Recognition of a bacterial cytochrome c biogenesis protein by a minibinder

A lone cysteine lies in this binding site on a bacterial cytochrome c biogenesis protein, on a strand that follows a leucine-rich loop. The binder is a 63-residue miniprotein. All structures and outcomes described here are computed predictions, and none has been measured.

Target sequence: MHFNRFKIEVYIPYNFTDKIRELLNSTGVGKVGNYDNCVCVSEVKGVFRPLEGSNPYLGLENKLCEVLENKVEAICNKEDLKMVIEQIKNIHPYDEPLINIIPLIDLEEL

Starting binder sequence: QSLYEQLAEAVEANADKGLGVSVEQEDDGEIVFILKNPDPKNPDFRALLAEMQRLVRAAEAAQ

Structure prediction before any mutation:
């Protein structure tokens, strides 16, 4: 299966949401027709429990942890994907940010 | 003093620093650690997290 466009989902602290949107726009991500800065932003609750010995960067071993943050979604062309992901990692406040990349089926190929 | 009360005191002692940390206790006694807009590299956040981890470990060792 060959894909031309991908949805990027990045999870980020609330106060970095504008920085991520501006970065994406600077790379051309979020330009749709006569609009720019086109992203979707959702408030999310991340839930996890660090296990004993994990030395968690966030949370406490053996205690349920809830992290309140934003999910930012945007559509990226295949040719720009690697460059855009690298730039996201450069400004993200976490050392290991959660970034999902989801291939999209083009409507004209249905 | 319960583990929950110790953790809650540590959180309250740092409340004016805006670290985005709180704790809740569920009806079954489970403690939930809640983070809102955390900055993991903030030294005050690191210090609070380290203190809370010490409290958890001490409570588990006492069982």
């Amino acid at each position: 299966m060959h894909f031309n466009r991908f949805k990027i989902e990045v999870y980020i602290p609330y106060n970095f949401t504008d920085k991520i949107r501006e970065l994406l726009n600077s790379t051309g991500v979020g330009k749709v027709g006569n609009y720019d800065n086109c992203v979707c932003v959702s408030e999310v609750k991340g839930v996890f429990r660090p296990l004993e010995g994990s030395n968690p960067y966030l949370g406490l071993e053996n205690k349920l942890c809830e992290v309140l943050e934003n999910k930012v979604e945007a559509i990226c062309n295949k040719e720009d994907l690697k460059m855009v992901i690298e730039q996201i990692k450069n400004i993200h406040p976490y050392d290991e940010p959660l970034i999902n990349i989801i291939p999209l089926i083009d409507l004209e190929e249905l | 003093q319960s583990l929950y009360e110790q953790l809650a005191e540590a959180v309250e002692a740092n409340a004016d620093k805006g670290l985005g940390v709180s704790v809740e206790q569920e009806d079954d006694g489970e403690i939930v650690f809640i983070l809102k807009n955390p900055d993991p590299k903030n030294p005050d956040f690191r210090a609070l997290l380290a203190e809370m981890q010490r409290l958890v470990r001490a409570a588990e060792a006492a069982q």

At the start, the binder's second strand runs alongside target Cys65, with binder Phe33 and Leu35 making backbone hydrogen bonds to target Leu64, Glu66 and Leu68. The following binder loop reaches target Tyr14, Asn15 and Tyr94, and the second helix covers the target loop from Tyr57 to Lys63. Each design alters the baseline, the best binder so far, and is compared with it.

The predicted outcome of Lys36His is a complex of about unchanged stability. On the binder's second strand, lysine touches target Tyr14 and Leu68, whereas histidine touches only Leu68. The Tyr14 contact appears dispensable here, and the baseline stays.

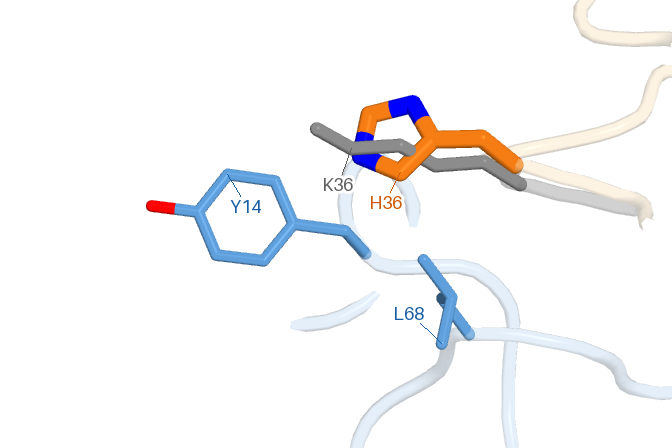
Lys36His beside target Tyr14 and Leu68, with the old side chain gray, the new one orange and target residues blue. Only one of the repeated predictions is pictured each time, with dashes for its possible hydrogen bonds; the description keeps to bonds found in a majority of the models.

Pro40Ile/Leu49Ala seems to hurt predicted binding. In the binder loop, isoleucine keeps proline's contacts with target Tyr57 and Tyr94 but loses Leu58. On the second helix, leucine covered target Gly59 and Leu60, while alanine only grazes Leu60. Binder Phe45 also leaves Leu58. Thinner hydrophobic packing is a plausible cause, though neither substitution can be singled out.

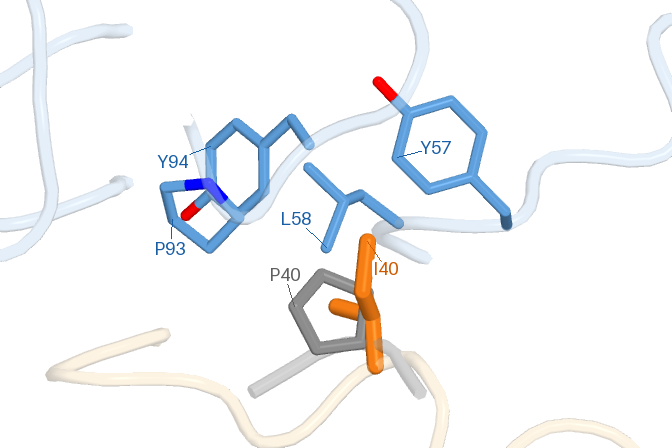
Pro40Ile with target Tyr57, Leu58, Pro93 and Tyr94.

For Arg46Tyr/Val56Leu, the computed call is worse. Both lie on the second helix. Tyrosine gives up arginine's hydrogen bond to the target Tyr57 backbone and finds no lasting partner. Leucine adds target Leu60 to valine's contact with Lys63, but binder Leu49 loses target Gly59 and Leu60, so the larger side chain may displace existing packing.

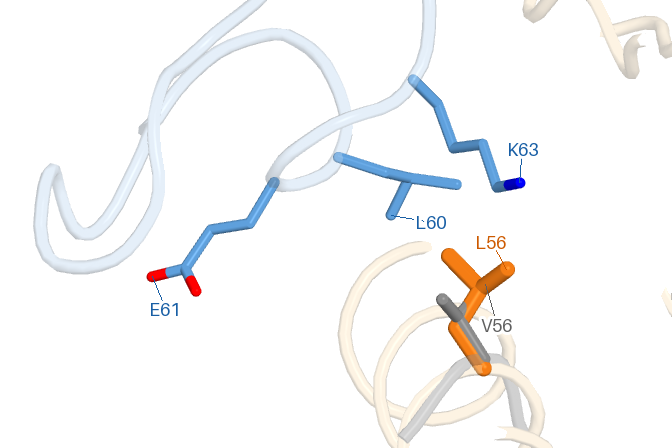
Val56Leu with target Leu60, Glu61 and Lys63.

Lys36Glu leaves the modelled complex about as stable as before. Glutamate keeps target Leu68 and loses Tyr14, and binder Asn37 stops packing against target Asn15. Tolerance of a charge reversal suggests that electrostatics matter little at this position. Lysine remains in the baseline.

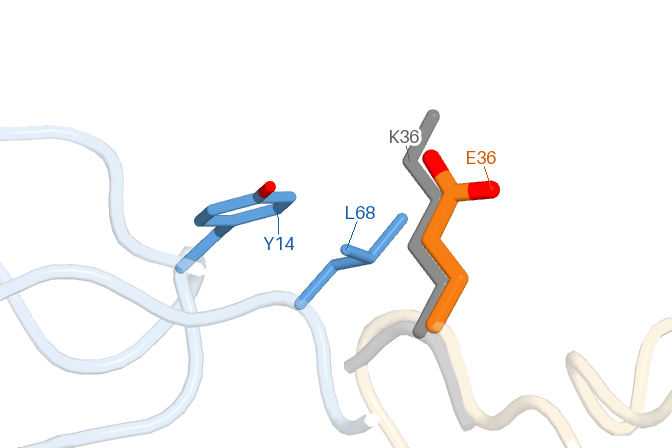
Lys36Glu with target Tyr14 and Leu68.

Ala15Glu seems neutral for predicted binding and is not kept. Neither side chain at this first-helix position holds a target contact. Binder Arg46 gains packing against target Tyr57 without evident benefit.

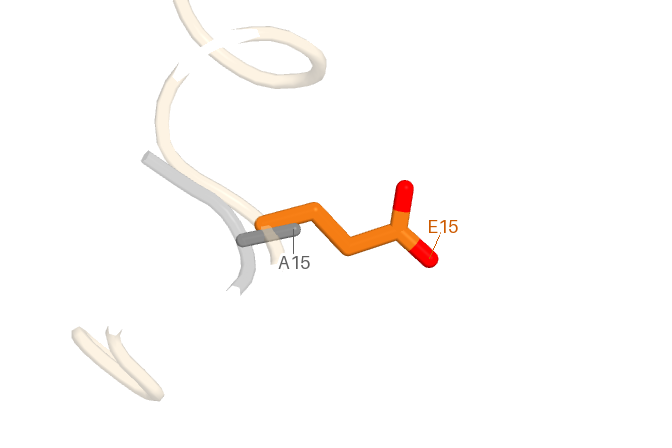
Ala15Glu, with no target residue near enough to draw.

For Pro40Phe/Met52Ile, the predicted verdict is worse. Proline lay against target Tyr57, Leu58 and Tyr94, and methionine, on the second helix, against Leu60. The altered binder cannot be placed reliably on the target, so no new contacts can be read. A bulky ring in the loop or a branched side chain in the helix could each be responsible.

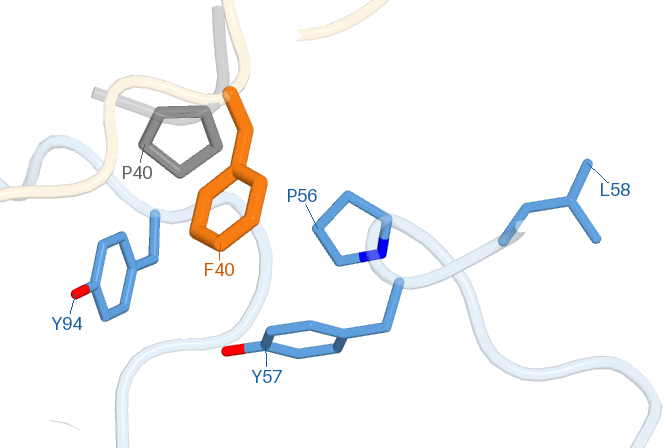
Pro40Phe with target Pro56, Tyr57, Leu58 and Tyr94.

Phe33Leu/Lys36Glu is predicted to stabilize the complex and becomes the baseline. Leucine retains phenylalanine's packing against target Gly59, Leu60 and Cys65 and its backbone pairing, while glutamate touches Tyr14 and Leu68 as lysine did. Binder Ile34 gains target Glu66, and binder Arg46 loses its bond to Tyr57. Since Lys36Glu alone was neutral, Phe33Leu probably drives the gain, perhaps because a smaller side chain settles more easily between the target's strand and loop.

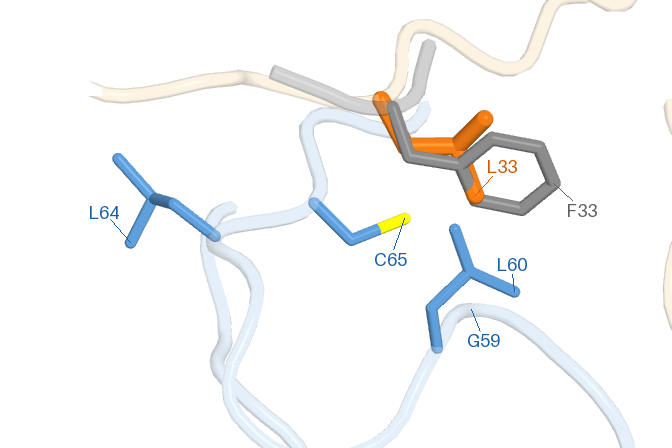
Phe33Leu with target Gly59, Leu60, Leu64 and Cys65.

Leu35Met/Asn42Ser seems to help modelled binding, and both substitutions are carried forward. On the second strand, methionine keeps leucine's contacts with target Leu58, Cys65 and Val67 and also reaches Phe48 and Gly59. Binder Asn37 gains a hydrogen bond to target Asn15. Loop position 42 has no steady partner before or after, which makes methionine's flexible reach the likelier explanation, although serine could act through loop shape.

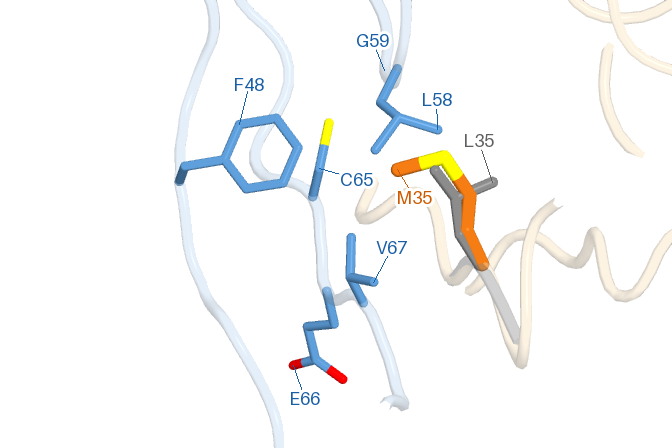
Leu35Met with target Phe48, Leu58, Gly59, Cys65, Glu66 and Val67.

For Ala58Glu, the computed call is better, and it joins the baseline. This second-helix position has no stable target contact in either form, so direct contacts do not explain the gain. Elsewhere, binder Pro40 gains target Pro93, and binder Arg46 and Gln53 bond to the backbones of target Tyr57 and Pro56, while binder Met35 and Pro38 shed some packing. The helix may sit a little differently.

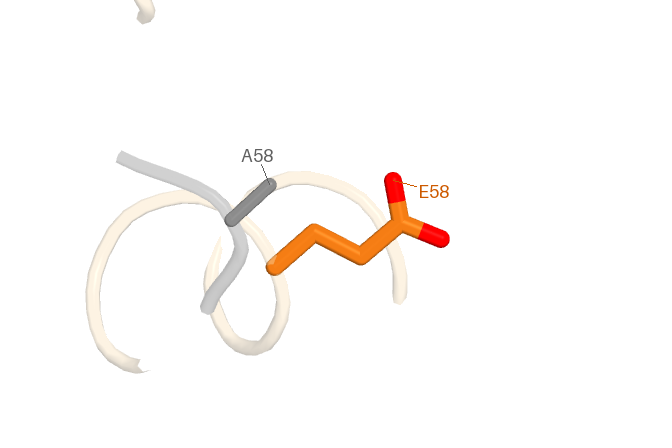
Ala58Glu, with no target residue near enough to draw.

Leu49Gln is predicted to destabilize the complex. In this baseline the helix leucine rests on target Leu58; glutamine instead hydrogen-bonds to the backbones of target Pro56 and Gly59, which binder Gln53 relinquishes along with Leu60. The design seems to sacrifice hydrophobic contact merely to pass hydrogen bonds between neighbours.

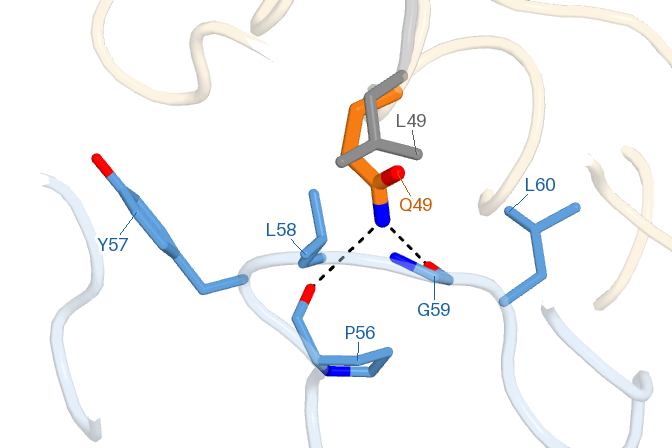
Leu49Gln with target Pro56, Tyr57, Leu58, Gly59 and Leu60.

Leu33His/Val56Ile seems to hurt predicted binding severely. Histidine keeps leucine's backbone pairing and its target neighbours Gly59, Leu60 and Cys65. Isoleucine adds target Lys63 to valine's Leu60 contact, while binder Gln53 switches from the target Pro56 and Gly59 backbones to Glu61. Burying a polar ring among largely nonpolar groups may be costly, though the helix substitution may contribute.

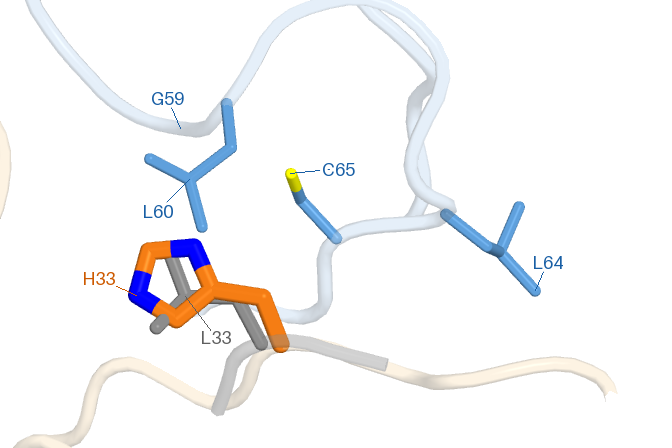
Leu33His with target Gly59, Leu60, Leu64 and Cys65.

For Glu36Tyr/Pro40Trp, the modelled verdict is far worse. Tyrosine touches target Leu68 just as glutamate did. Tryptophan keeps target Tyr94 but exchanges Pro93 for Leu58, and binder Asn37, Arg46 and Gln53 lose hydrogen bonds to target Asn15, Tyr57 and Pro56, respectively. Given the earlier tolerance at position 36, suspicion falls on replacing the compact, rigid proline, although that change is not tested alone.

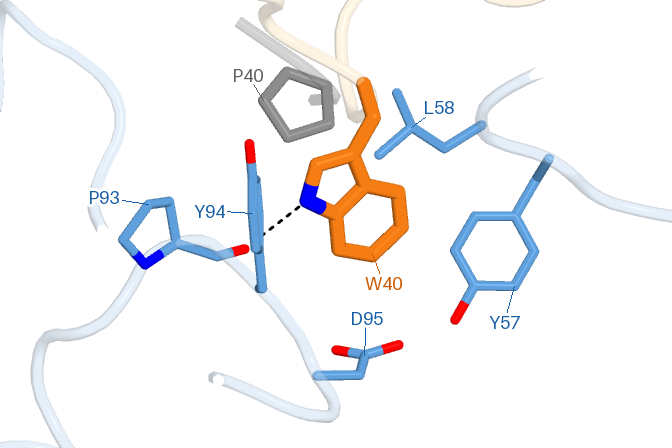
Pro40Trp with target Tyr57, Leu58, Pro93, Tyr94 and Asp95.

Leu33Tyr/Met35Tyr greatly destabilizes the predicted complex. Binder Tyr33 leaves target Gly59 and Cys65 for Lys63, keeping Leu60, and loses the backbone bond to Leu64. Binder Tyr35 touches target Leu58, Gly59, Cys65 and Val67 but misses Phe48, and binder Asn37 loses its backbone pairing with target Leu68. Together the rings appear too bulky, loosening the paired strands at both ends.

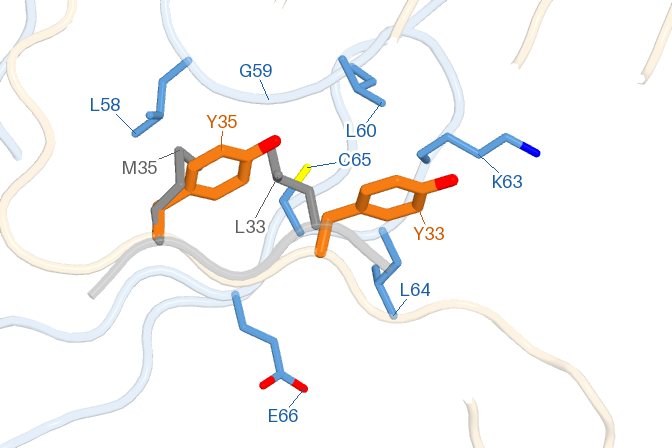
Leu33Tyr/Met35Tyr with target Leu58, Gly59, Leu60 and Lys63 through Glu66.

Leu33Phe/Met35Leu seems to weaken computed binding. Restoring these starting residues preserves backbone pairing, and phenylalanine meets the same partners as leucine. However, binder Leu35 falls short of target Phe48, and binder Gln53 comes off target Leu60. This supports the leucine and methionine pair without separating their contributions.

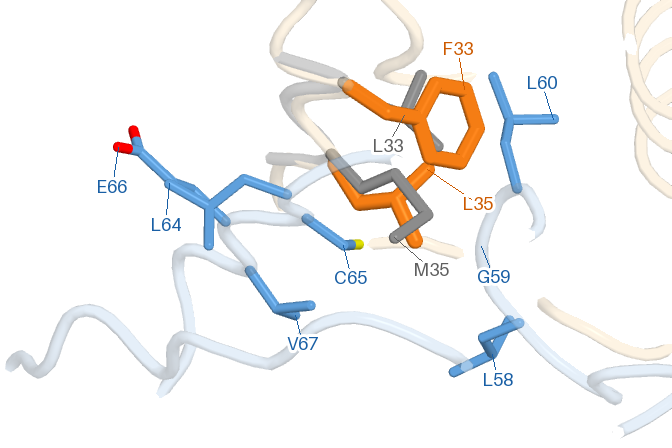
Leu33Phe/Met35Leu with target Leu58, Gly59, Leu60 and Leu64 through Val67.

For Glu26Lys/Asp44Glu, the predicted call is no real difference, and the baseline stands. Neither original residue holds a target contact. Lysine on the first strand only brushes target Leu64, and glutamate on the second helix stays free, consistent with peripheral roles.

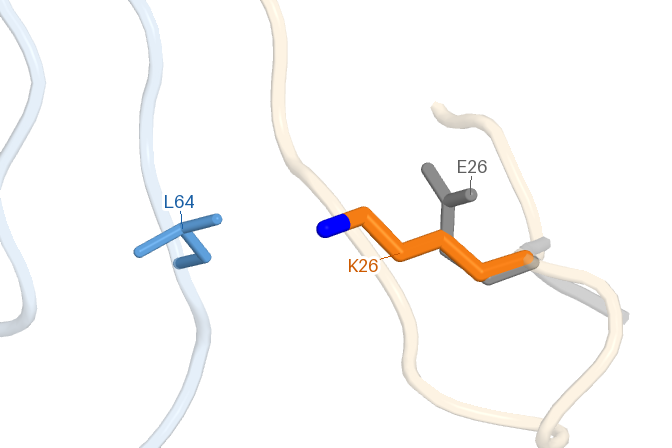
Glu26Lys with target Leu64.

Phe45Met/Glu60His is expected to destabilize the complex. On the second helix, phenylalanine lay against target Leu58, which methionine scarcely reaches. Histidine removes a negative charge near target Glu61, but forfeits glutamate's hydrogen bond to Asn62 and only skims Glu52. Binder Met35 also loses target Phe48. These losses apparently outweigh any relief from repulsion.

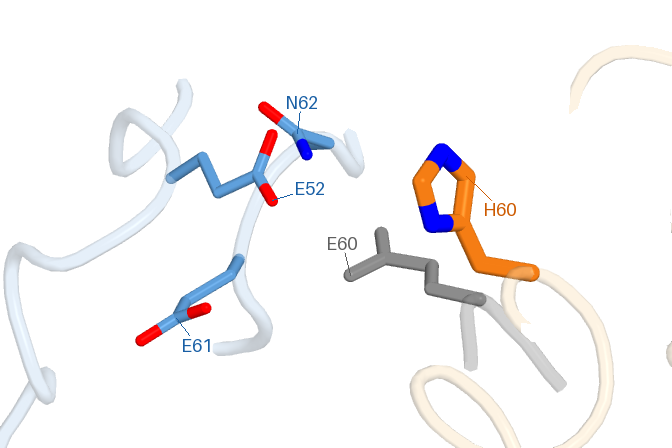
Glu60His with target Glu52, Glu61 and Asn62.

Asn37Leu/Arg46Met seems to hurt modelled binding badly. The loop asparagine hydrogen-bonded to target Tyr14, Asn15 and Leu68; leucine merely rests against Pro13, Tyr14 and Asn15. Methionine loses arginine's bond to the target Tyr57 backbone and finds no replacement. Both substitutions put nonpolar groups where the target offers polar partners, and either may account for the decline.

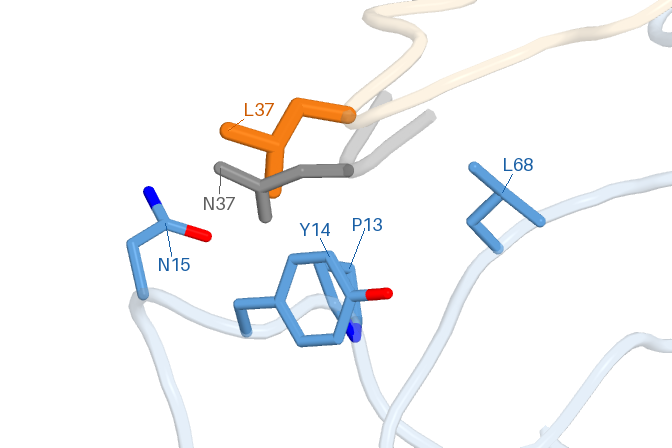
Asn37Leu with target Pro13, Tyr14, Asn15 and Leu68.

The best design overall carries Phe33Leu/Leu35Met/Lys36Glu/Asn42Ser/Ala58Glu. It is predicted to be far better than the starting binder, and its interface is modelled with confidence.

Final binder sequence: QSLYEQLAEAVEANADKGLGVSVEQEDDGEIVLIMENPDPKSPDFRALLAEMQRLVREAEAAQ

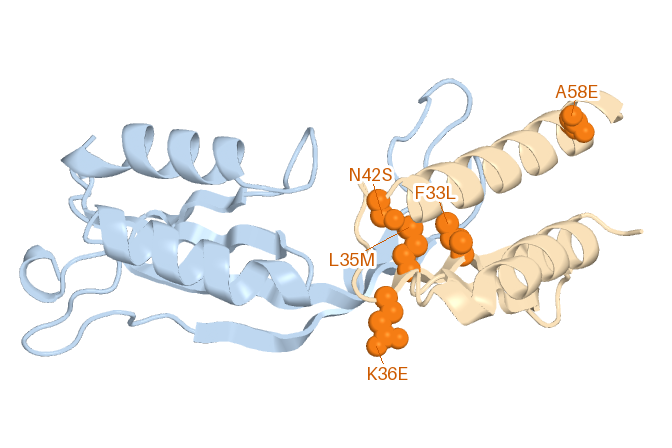
The whole final complex, with the target pale blue, the binder pale orange and side chains that differ from the start as orange spheres.

The predictions favor a binder strand paired with target Leu64, Glu66 and Leu68 and bearing moderately sized nonpolar side chains: leucine at 33 against target Gly59, Leu60 and Cys65, and methionine at 35 reaching target Phe48. In the binder loop, they favor asparagine at 37 for hydrogen bonds to target Tyr14 and Asn15, and proline at 40 against target Pro93 and Tyr94. On the second helix, hydrophobic Phe45, Leu49, Met52 and Val56 cover target Leu58 and Leu60, while binder Arg46 and Gln53 bond to the target's loop backbone. Glutamate at binder position 58 is favored, apparently indirectly.

Binder positions 15, 26, 36 and 44 appear more tolerant. The predictions argue against polar glutamine at 49 and, on the less direct evidence of paired substitutions, against rings at 33 and 35, larger residues at 40, reduced packing at 45 and 49, and the loss of hydrogen-bonding contacts at 37 and 46.